# Shaping a nanobody against a type I restriction enzyme domain protein

The starting design is a nanobody modelled with all three binding loops (CDRs) against its target, a Type I restriction enzyme R protein N-terminal domain-containing protein from Flavobacteriia. Every structure and binding effect here is computed, not measured.

Target sequence: MVELNLPVAPLKLSKSGEAIHVVCLLRKKKIRLTPEEWVRQHVIHFVTAFRNYPEGLIKIEHGINIHALFRRCDLVLYDRKANSRIIVECKAPNISVSGLTFDQAAHYNQHLDADYLFLTNGIEHKIFKIDRDGKQLCQLEDLPYFEEL

Starting nanobody: EVQVVESGGGLVQPGGSLRLSCAASGFDFSDPRSFVAWYRQAPGNQHERVAIINSGGSAFYRDSVKGRFTISRDNAKNTGYLQMNSLKSEDTAVYYCATMLRYSLNSPREYKYWGQGTQVTVSS

This is the structural model for those sequences.
């Protein structure tokens, strides 16, 4: 397993034939472990244990179809009023998160009206705050805590 | 200056119980950015996180201790606890309390404050 730049997550792994499976921290069922899933599970643990986001306010695999420019969001983090606040995009560790993915994520957020974007491959992390018009992004050093929303 | 002191370790028979305490000074557990974590290290092994509890009271456990260990915190006393029940010989280790006022993904200067540890020995 690739060592990530994220706190170690308490994941339950199992082997089924030649495949490795992980118990998803949110869905509580076995899923196939891929490099991207490894990152996603660590992100789930990070935001819940270290940034105080309640598990019940995290939606996984939220799909948004906007022409050919969109891929589905990996995670959406909500506030207590059920507003979407943070869109998270997880990539496998060998996939760069620098450059053009930022502009694409900002355009897709206009349909969810979230305040923040969190892009990560588990090694490099980019966090952006989106202004109300969705046209300007301010890069942040850290993800906001749930209490700061 | 932040200090962390663990206590409550000792010798216990299999199936027994111990309660570890983690007394912190020099910072405020009521800060929503704080957490309490317990780590352990057996001889020849790496440190492993046993449990963590965030400021909101949500707790997360290593699979091997779920159902047997309970982490808690008392913010007014700046103290964390690990209740260890149904102890097994494989739980023998030095237990360390870690707390961190701040953890940042993009700052490698995240600081964890550790005590000297408390020995837990489970033996017949």

Numbering is sequential along each chain, with no antibody scheme applied. The nanobody's Phe35 and Ile52 rest on target Phe50, while its Phe60 covers target His45, Thr48 and Ala49. In CDR3, Tyr103 and Leu105 meet a largely hydrophobic patch around target Phe46.

Each design mutates the baseline, the best nanobody so far.

## Design 1

What do p.Pro32Thr, p.Asn54Ser, p.Ser104Gly and p.Asn106Leu do together?

Prediction: The design severely underperforms in silico, with no reliable pose. The original Pro32, Asn54 and Asn106 hydrogen-bond to target Asn52, Thr48 and Glu141, respectively, so several polar links may be disturbed at once.

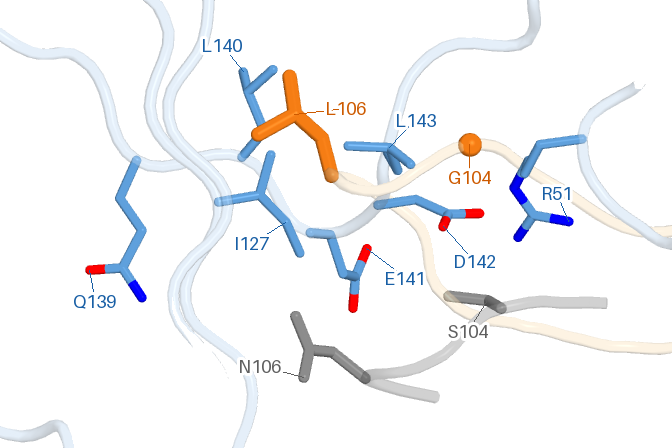
Mutations p.Asn106Leu and p.Ser104Gly are overlaid on the earlier pose, with old side chains gray, new ones orange and target residues, including Arg51 and Glu141, blue. Here and below, any dashes link polar atoms that lie close in one sampled model; the text goes by what most predictions agree on, which may be fewer bonds.

## Design 2

How does p.Gly56Ala fare in CDR2?

Prediction: It is predicted to boost binding and becomes the baseline. Glycine has no lasting contact, whereas alanine's methyl group rests on target Asn52. Nanobody Asn54 also gains a hydrogen bond to that residue, and Leu105 a backbone bond to target Asp142, suggesting a snugger fit.

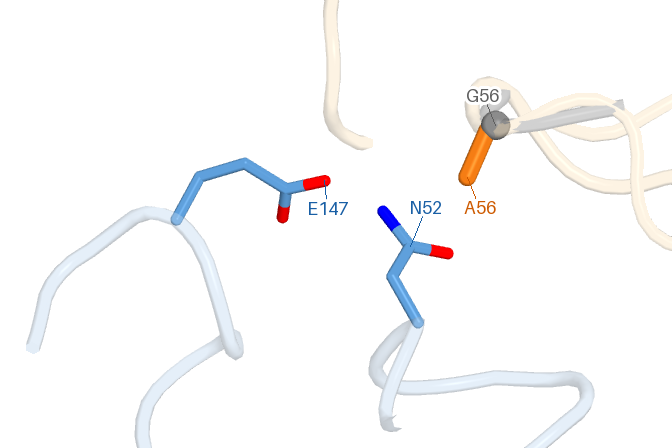
Mutation p.Gly56Ala appears with target Asn52 and Glu147.

## Design 3

What about p.Tyr61Trp with p.Ser107Arg?

Prediction: The effect is computed to be unfavorable. Tryptophan, like tyrosine, only grazes target Pro10, and neither residue at 107 holds a contact. The contacts do not explain the decline.

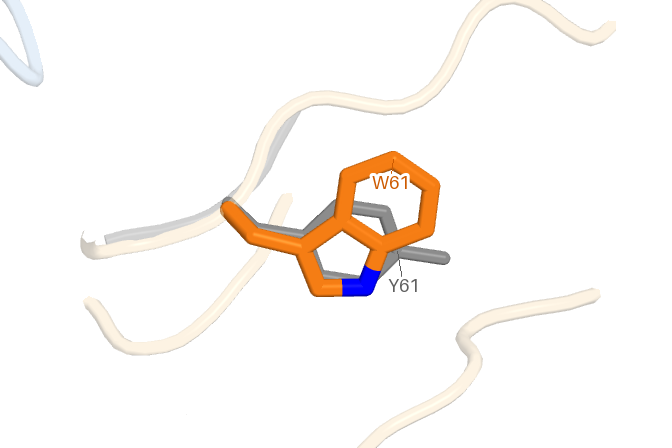
Mutation p.Tyr61Trp has no target residue near enough to draw.

## Design 4

What follows from p.Tyr61Phe, p.Arg102Val, p.Leu105His and p.Asn106His?

Prediction: The predicted effect is strongly negative, and the pose is uncertain. Baseline Leu105 nestles against target Phe46, Phe118 and His125, the last also contacted by nanobody Asn106. Polar histidine may suit this aromatic patch poorly, though its effect is not isolated.

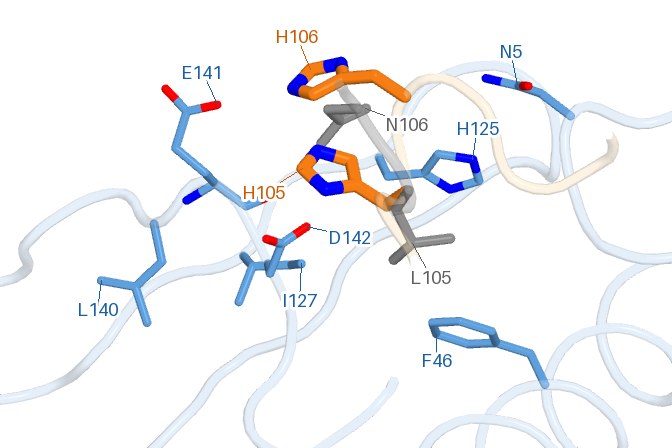
Mutations p.Leu105His and p.Asn106His appear with target Phe46 and His125.

## Design 5

How do p.Ala56Asn, p.Phe60Tyr, p.Tyr103Phe and p.Asn106Phe combine?

Prediction: They are predicted to diminish binding sharply, leaving no dependable pose. All four replace contact residues. Phenylalanine at 106, for example, lacks a polar side chain to bond with the backbone of target His125, but no single culprit emerges.

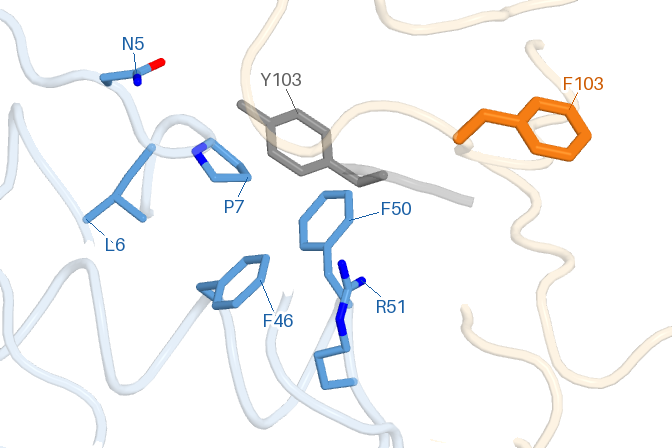
Mutation p.Tyr103Phe is overlaid on the earlier pose near target Pro7, Phe46 and Phe50.

## Design 6

What happens with p.Arg33Trp, p.Asn54Tyr, p.Phe60Arg and p.Ser107Phe?

Prediction: The set is computed to be highly unfavorable, and its placement is unresolved. Bulky tyrosine may disrupt Asn54's hydrogen bonds to target Thr48 and Asn52, while arginine puts charge where Phe60 lies on a target helix.

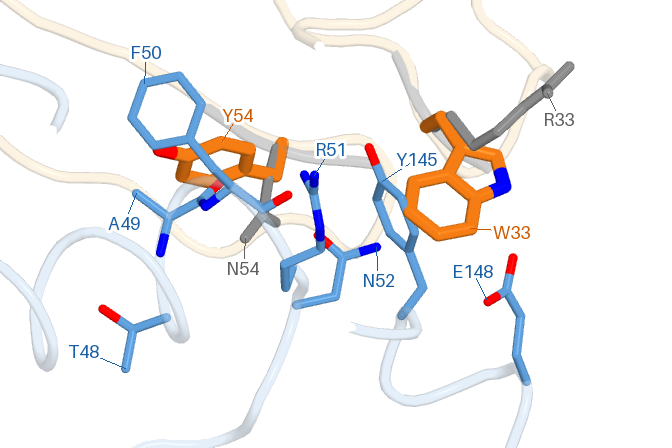
Mutations p.Asn54Tyr and p.Arg33Trp are overlaid on the earlier pose near target Thr48, Asn52 and Tyr145.

## Design 7

Where do p.Phe35Asp, p.Ala56Tyr, p.Tyr103Phe and p.Asn106Glu lead?

Prediction: This design underperforms by a wide margin in silico and lacks a credible pose. One possible cost is charged aspartate against target Phe50, where Phe35 supplies a nonpolar partner.

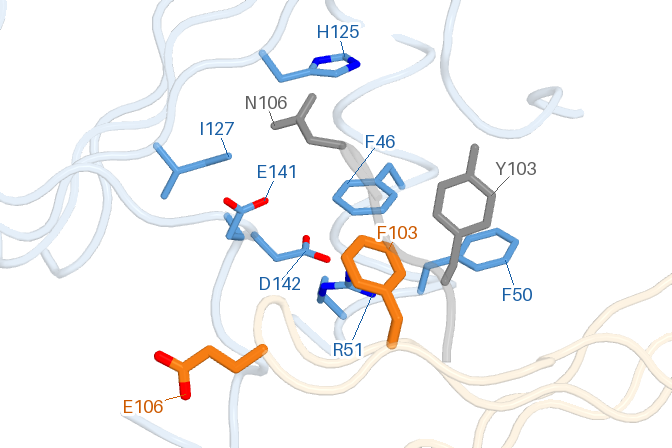
Mutations p.Tyr103Phe and p.Asn106Glu are overlaid on the earlier pose near target Phe46, His125 and Glu141.

## Design 8

What comes of p.Phe35Ile, p.Asn54Lys, p.Phe60Ile and p.Tyr103Trp?

Prediction: The computed effect is very negative, with no trustworthy pose. Tryptophan may crowd Tyr103's site against target Pro7, Phe46 and Phe50, but three other contact residues change too.

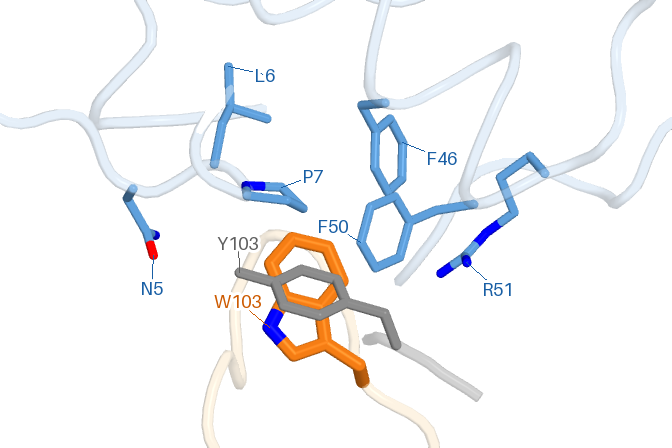
Mutation p.Tyr103Trp appears with target Pro7, Phe46 and Phe50.

## Design 9

How do p.Asp28Thr, p.Pro32Lys, p.Tyr103Phe and p.Leu105Ile fare?

Prediction: The design outperforms the baseline in silico, and all four mutations carry forward. Lys32 trades proline's backbone bond to target Asn52 for a salt bridge with target Glu148. Ile105, branched differently from leucine, adds packing on target Leu6 and Asp142, and nanobody Pro108 reaches target Asn5. Phe103 keeps tyrosine's contacts, while position 28 still makes none. The credit belongs to the group.

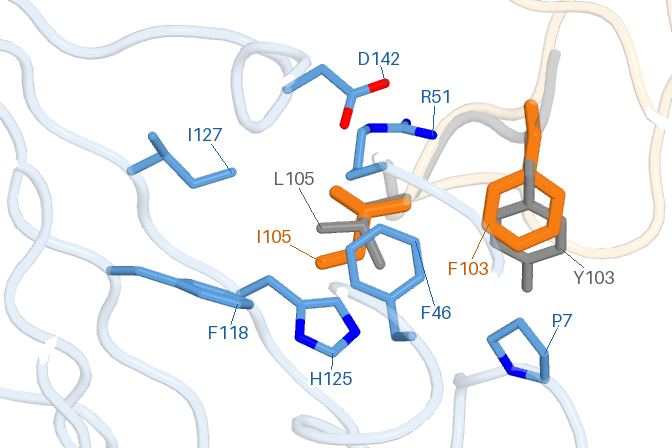
Mutations p.Leu105Ile and p.Tyr103Phe appear with target Phe46, Phe118 and Asp142.

## Design 10

What do p.Lys32Leu and p.Arg33Asp do in CDR1?

Prediction: The pair is predicted to diminish binding greatly, and no clear pose emerges. Leucine cannot form the salt bridge to target Glu148. Aspartate replaces an arginine resting on target Tyr145 and may be repelled by target Glu147 and Glu148.

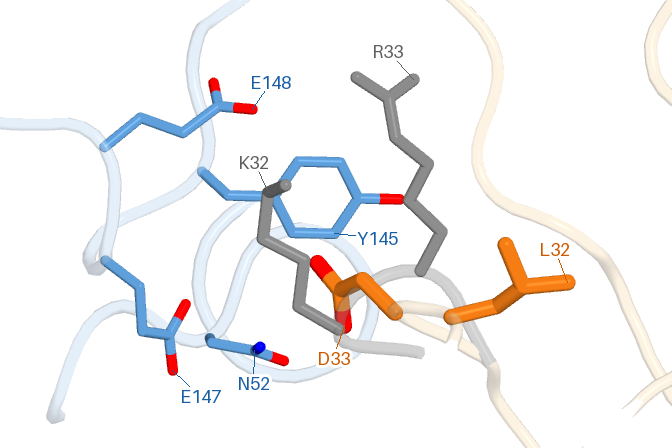
Mutations p.Arg33Asp and p.Lys32Leu are overlaid on the earlier pose near target Tyr145, Glu147 and Glu148.

## Design 11

What if p.Phe60Tyr accompanies the reversions p.Lys32Pro, p.Ala56Gly and p.Ile105Leu?

Prediction: The predicted effect is negative. Tyr60 keeps phenylalanine's contacts, but the salt bridge to target Glu148 disappears, as does packing by position 56 on target Asn52 and by 105 on target Leu6. Nanobody Asn54 also loses hydrogen bonds to target Ala49 and Asn52, suggesting a looser CDR2.

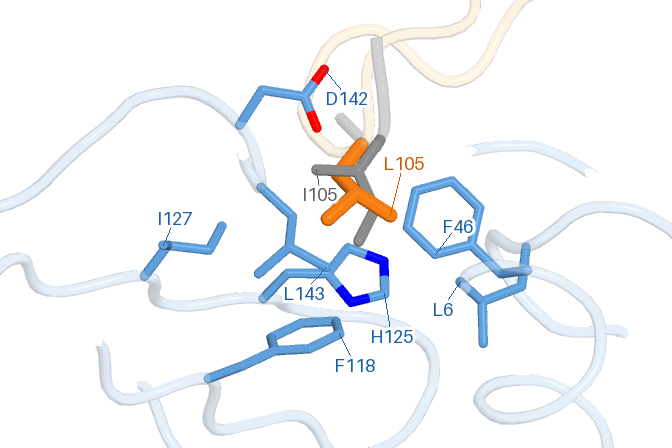
Mutation p.Ile105Leu appears with target Phe46, Phe118 and Ile127.

## Design 12

What about p.Ser104Tyr with p.Ile105Lys?

Prediction: They are computed to be strongly unfavorable, with no convincing pose. Lysine probably buries a charge in isoleucine's place against target Phe46 and Phe118. Tyrosine also adds bulk where serine only brushes the target.

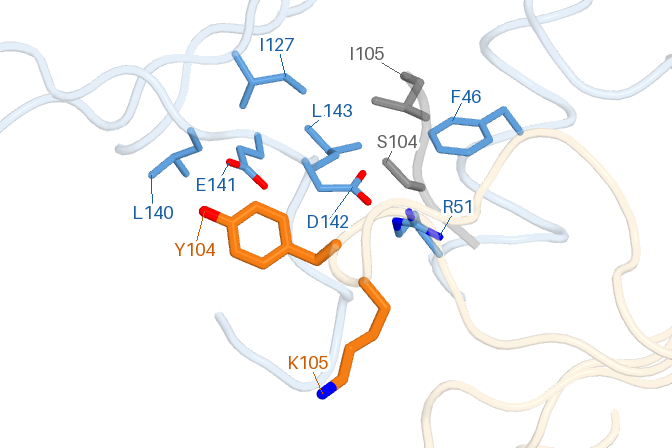
Mutations p.Ile105Lys and p.Ser104Tyr are overlaid on the earlier pose near target Phe46, Arg51 and Asp142.

## Design 13

How do p.Lys32Arg and p.Phe103Tyr compare with the baseline?

Prediction: The computed effect is about neutral, and the baseline stays. Tyr103 matches phenylalanine's contacts. Arg32 only skims the surface and loses the bridge to target Glu148, suggesting that link is dispensable.

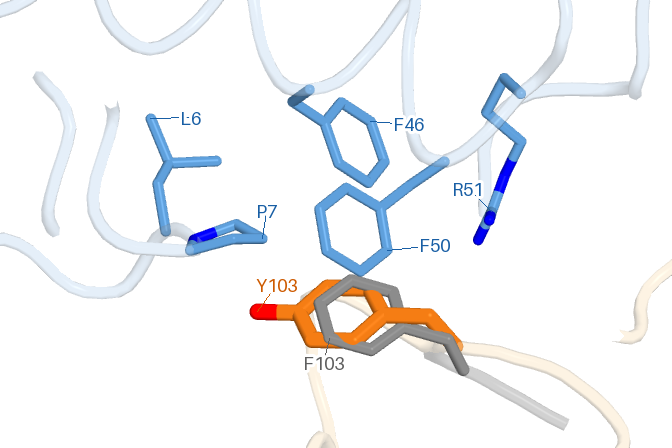
Mutation p.Phe103Tyr appears with target Pro7, Phe46 and Phe50.

## Design 14

What results from p.Ala56Gly, p.Phe103Tyr, p.Ile105Leu and p.Asn106Ser?

Prediction: The combination underperforms in silico. Tyr103 gains hydrogen bonds to the backbone of target Asn5 and Leu6, but losses elsewhere may outweigh them. Gly56 gives up target Asn52, Leu105 leaves target Leu6, and Asn54 loses its bond to target Ala49. Ser106 touches target Glu141 without asparagine's hydrogen bond.

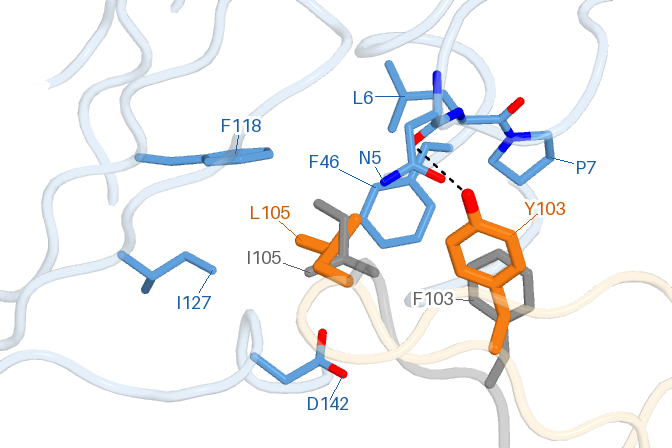
Mutations p.Ile105Leu and p.Phe103Tyr appear with target Asn5, Leu6 and Phe46.

## Design 15

What happens with p.Phe35Met and p.Asn106Ser?

Prediction: The predicted effect is positive, and both join the baseline. Flexible methionine keeps the contact with target Phe50, which nanobody Leu101 now shares. Ser106 retains asparagine's bond to the backbone of target Glu141 and also engages its side chain. Ile105 gains target Ile127 but loses target Leu6 and its backbone bond to target Asp142. Either mutation could drive the improvement.

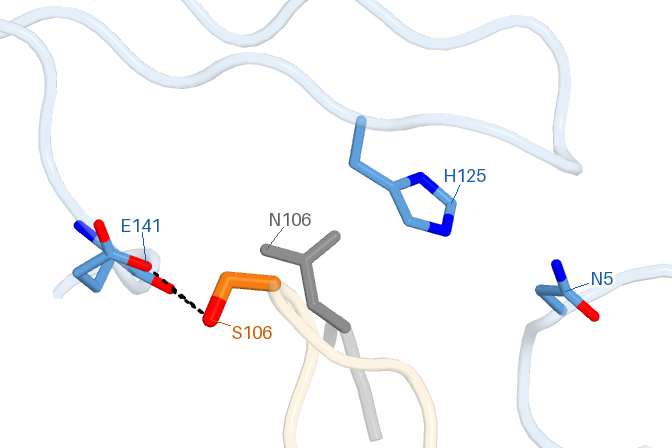
Mutation p.Asn106Ser appears with target Asn5, His125 and Glu141.

## Design 16

How do p.Asn54Gly, p.Tyr61Asn, p.Leu101Tyr and p.Phe103Tyr play out?

Prediction: They are predicted to diminish binding steeply, leaving the pose in doubt. Glycine removes the amide linking position 54 to target Thr48, Ala49 and Asn52, and Tyr101 may crowd target Phe50.

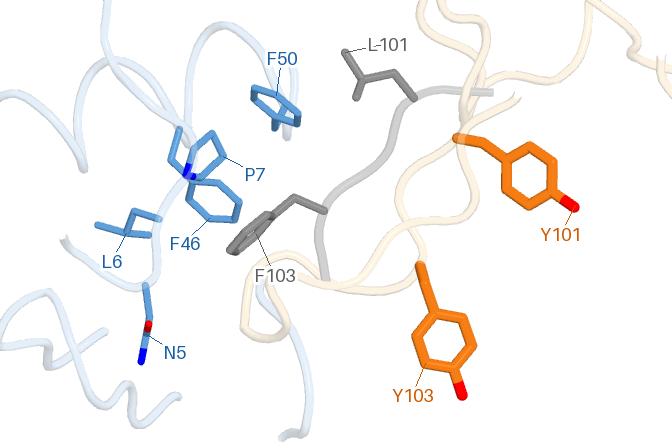
Mutations p.Phe103Tyr and p.Leu101Tyr are overlaid on the earlier pose near target Phe46 and Phe50.

## Design 17

What do p.Asn54Ser and p.Phe60Asn do in CDR2?

Prediction: The pair heavily underperforms in silico and cannot be placed reliably. Serine may be too short to reproduce Asn54's hydrogen bonds, while Asn60 lacks a ring to cover target His45, Thr48 and Ala49.

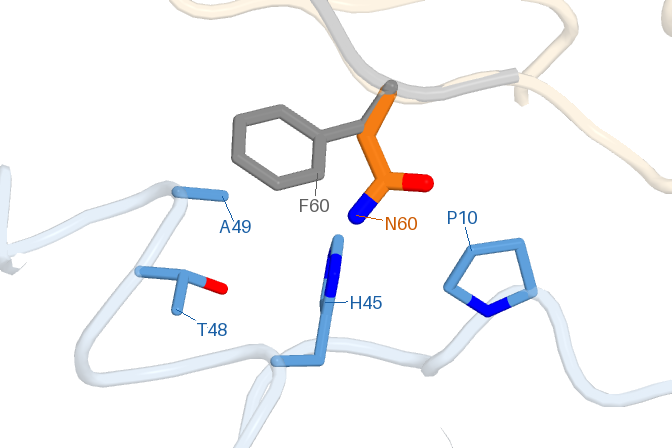
Mutation p.Phe60Asn is overlaid on the earlier pose near target His45, Thr48 and Ala49.

## What this target wants from a binder

Design 15 is the overall best, far outperforming the start in silico with a confidently modelled interface. It carries p.Asp28Thr, p.Pro32Lys, p.Phe35Met, p.Gly56Ala, p.Tyr103Phe, p.Leu105Ile and p.Asn106Ser.

Final nanobody: EVQVVESGGGLVQPGGSLRLSCAASGFTFSDKRSMVAWYRQAPGNQHERVAIINSAGSAFYRDSVKGRFTISRDNAKNTGYLQMNSLKSEDTAVYYCATMLRFSISSPREYKYWGQGTQVTVSS

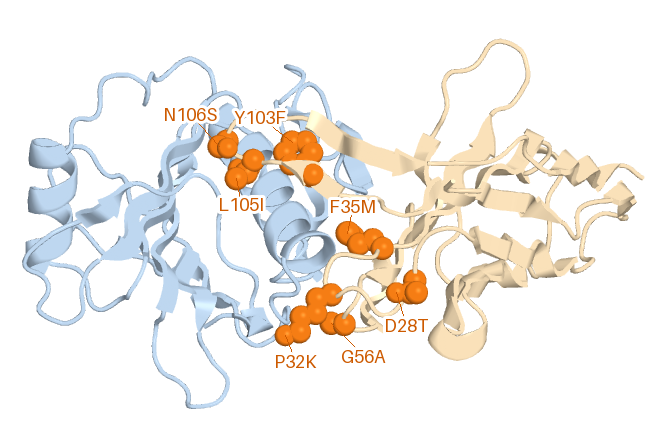
The final complex shows the target in pale blue, the nanobody in pale orange and its mutated side chains as orange spheres.

The predictions favor a hydrophobic center around target Phe46 and Phe50, supplied by nanobody Met35, Ile52, Leu101, Ile105 and either phenylalanine or tyrosine at 103. Beside it, the nanobody's Phe60 covers the target helix.

Around that center, they favor compact side chains: Asn54 and Ser55 bonding to target Asn52, Ala56 resting against it, and Ser106 bonding to target Glu141. Nanobody Arg33 stays on target Tyr145, and framework Arg49 bonds to target Val8 and His45.

They disfavor designs with charge at 35 or 105, aspartate at 33, no ring at 60, or a replacement for Asn54. Only p.Gly56Ala is tested alone, so the other preferences are inferred from combined mutations and modelled contacts.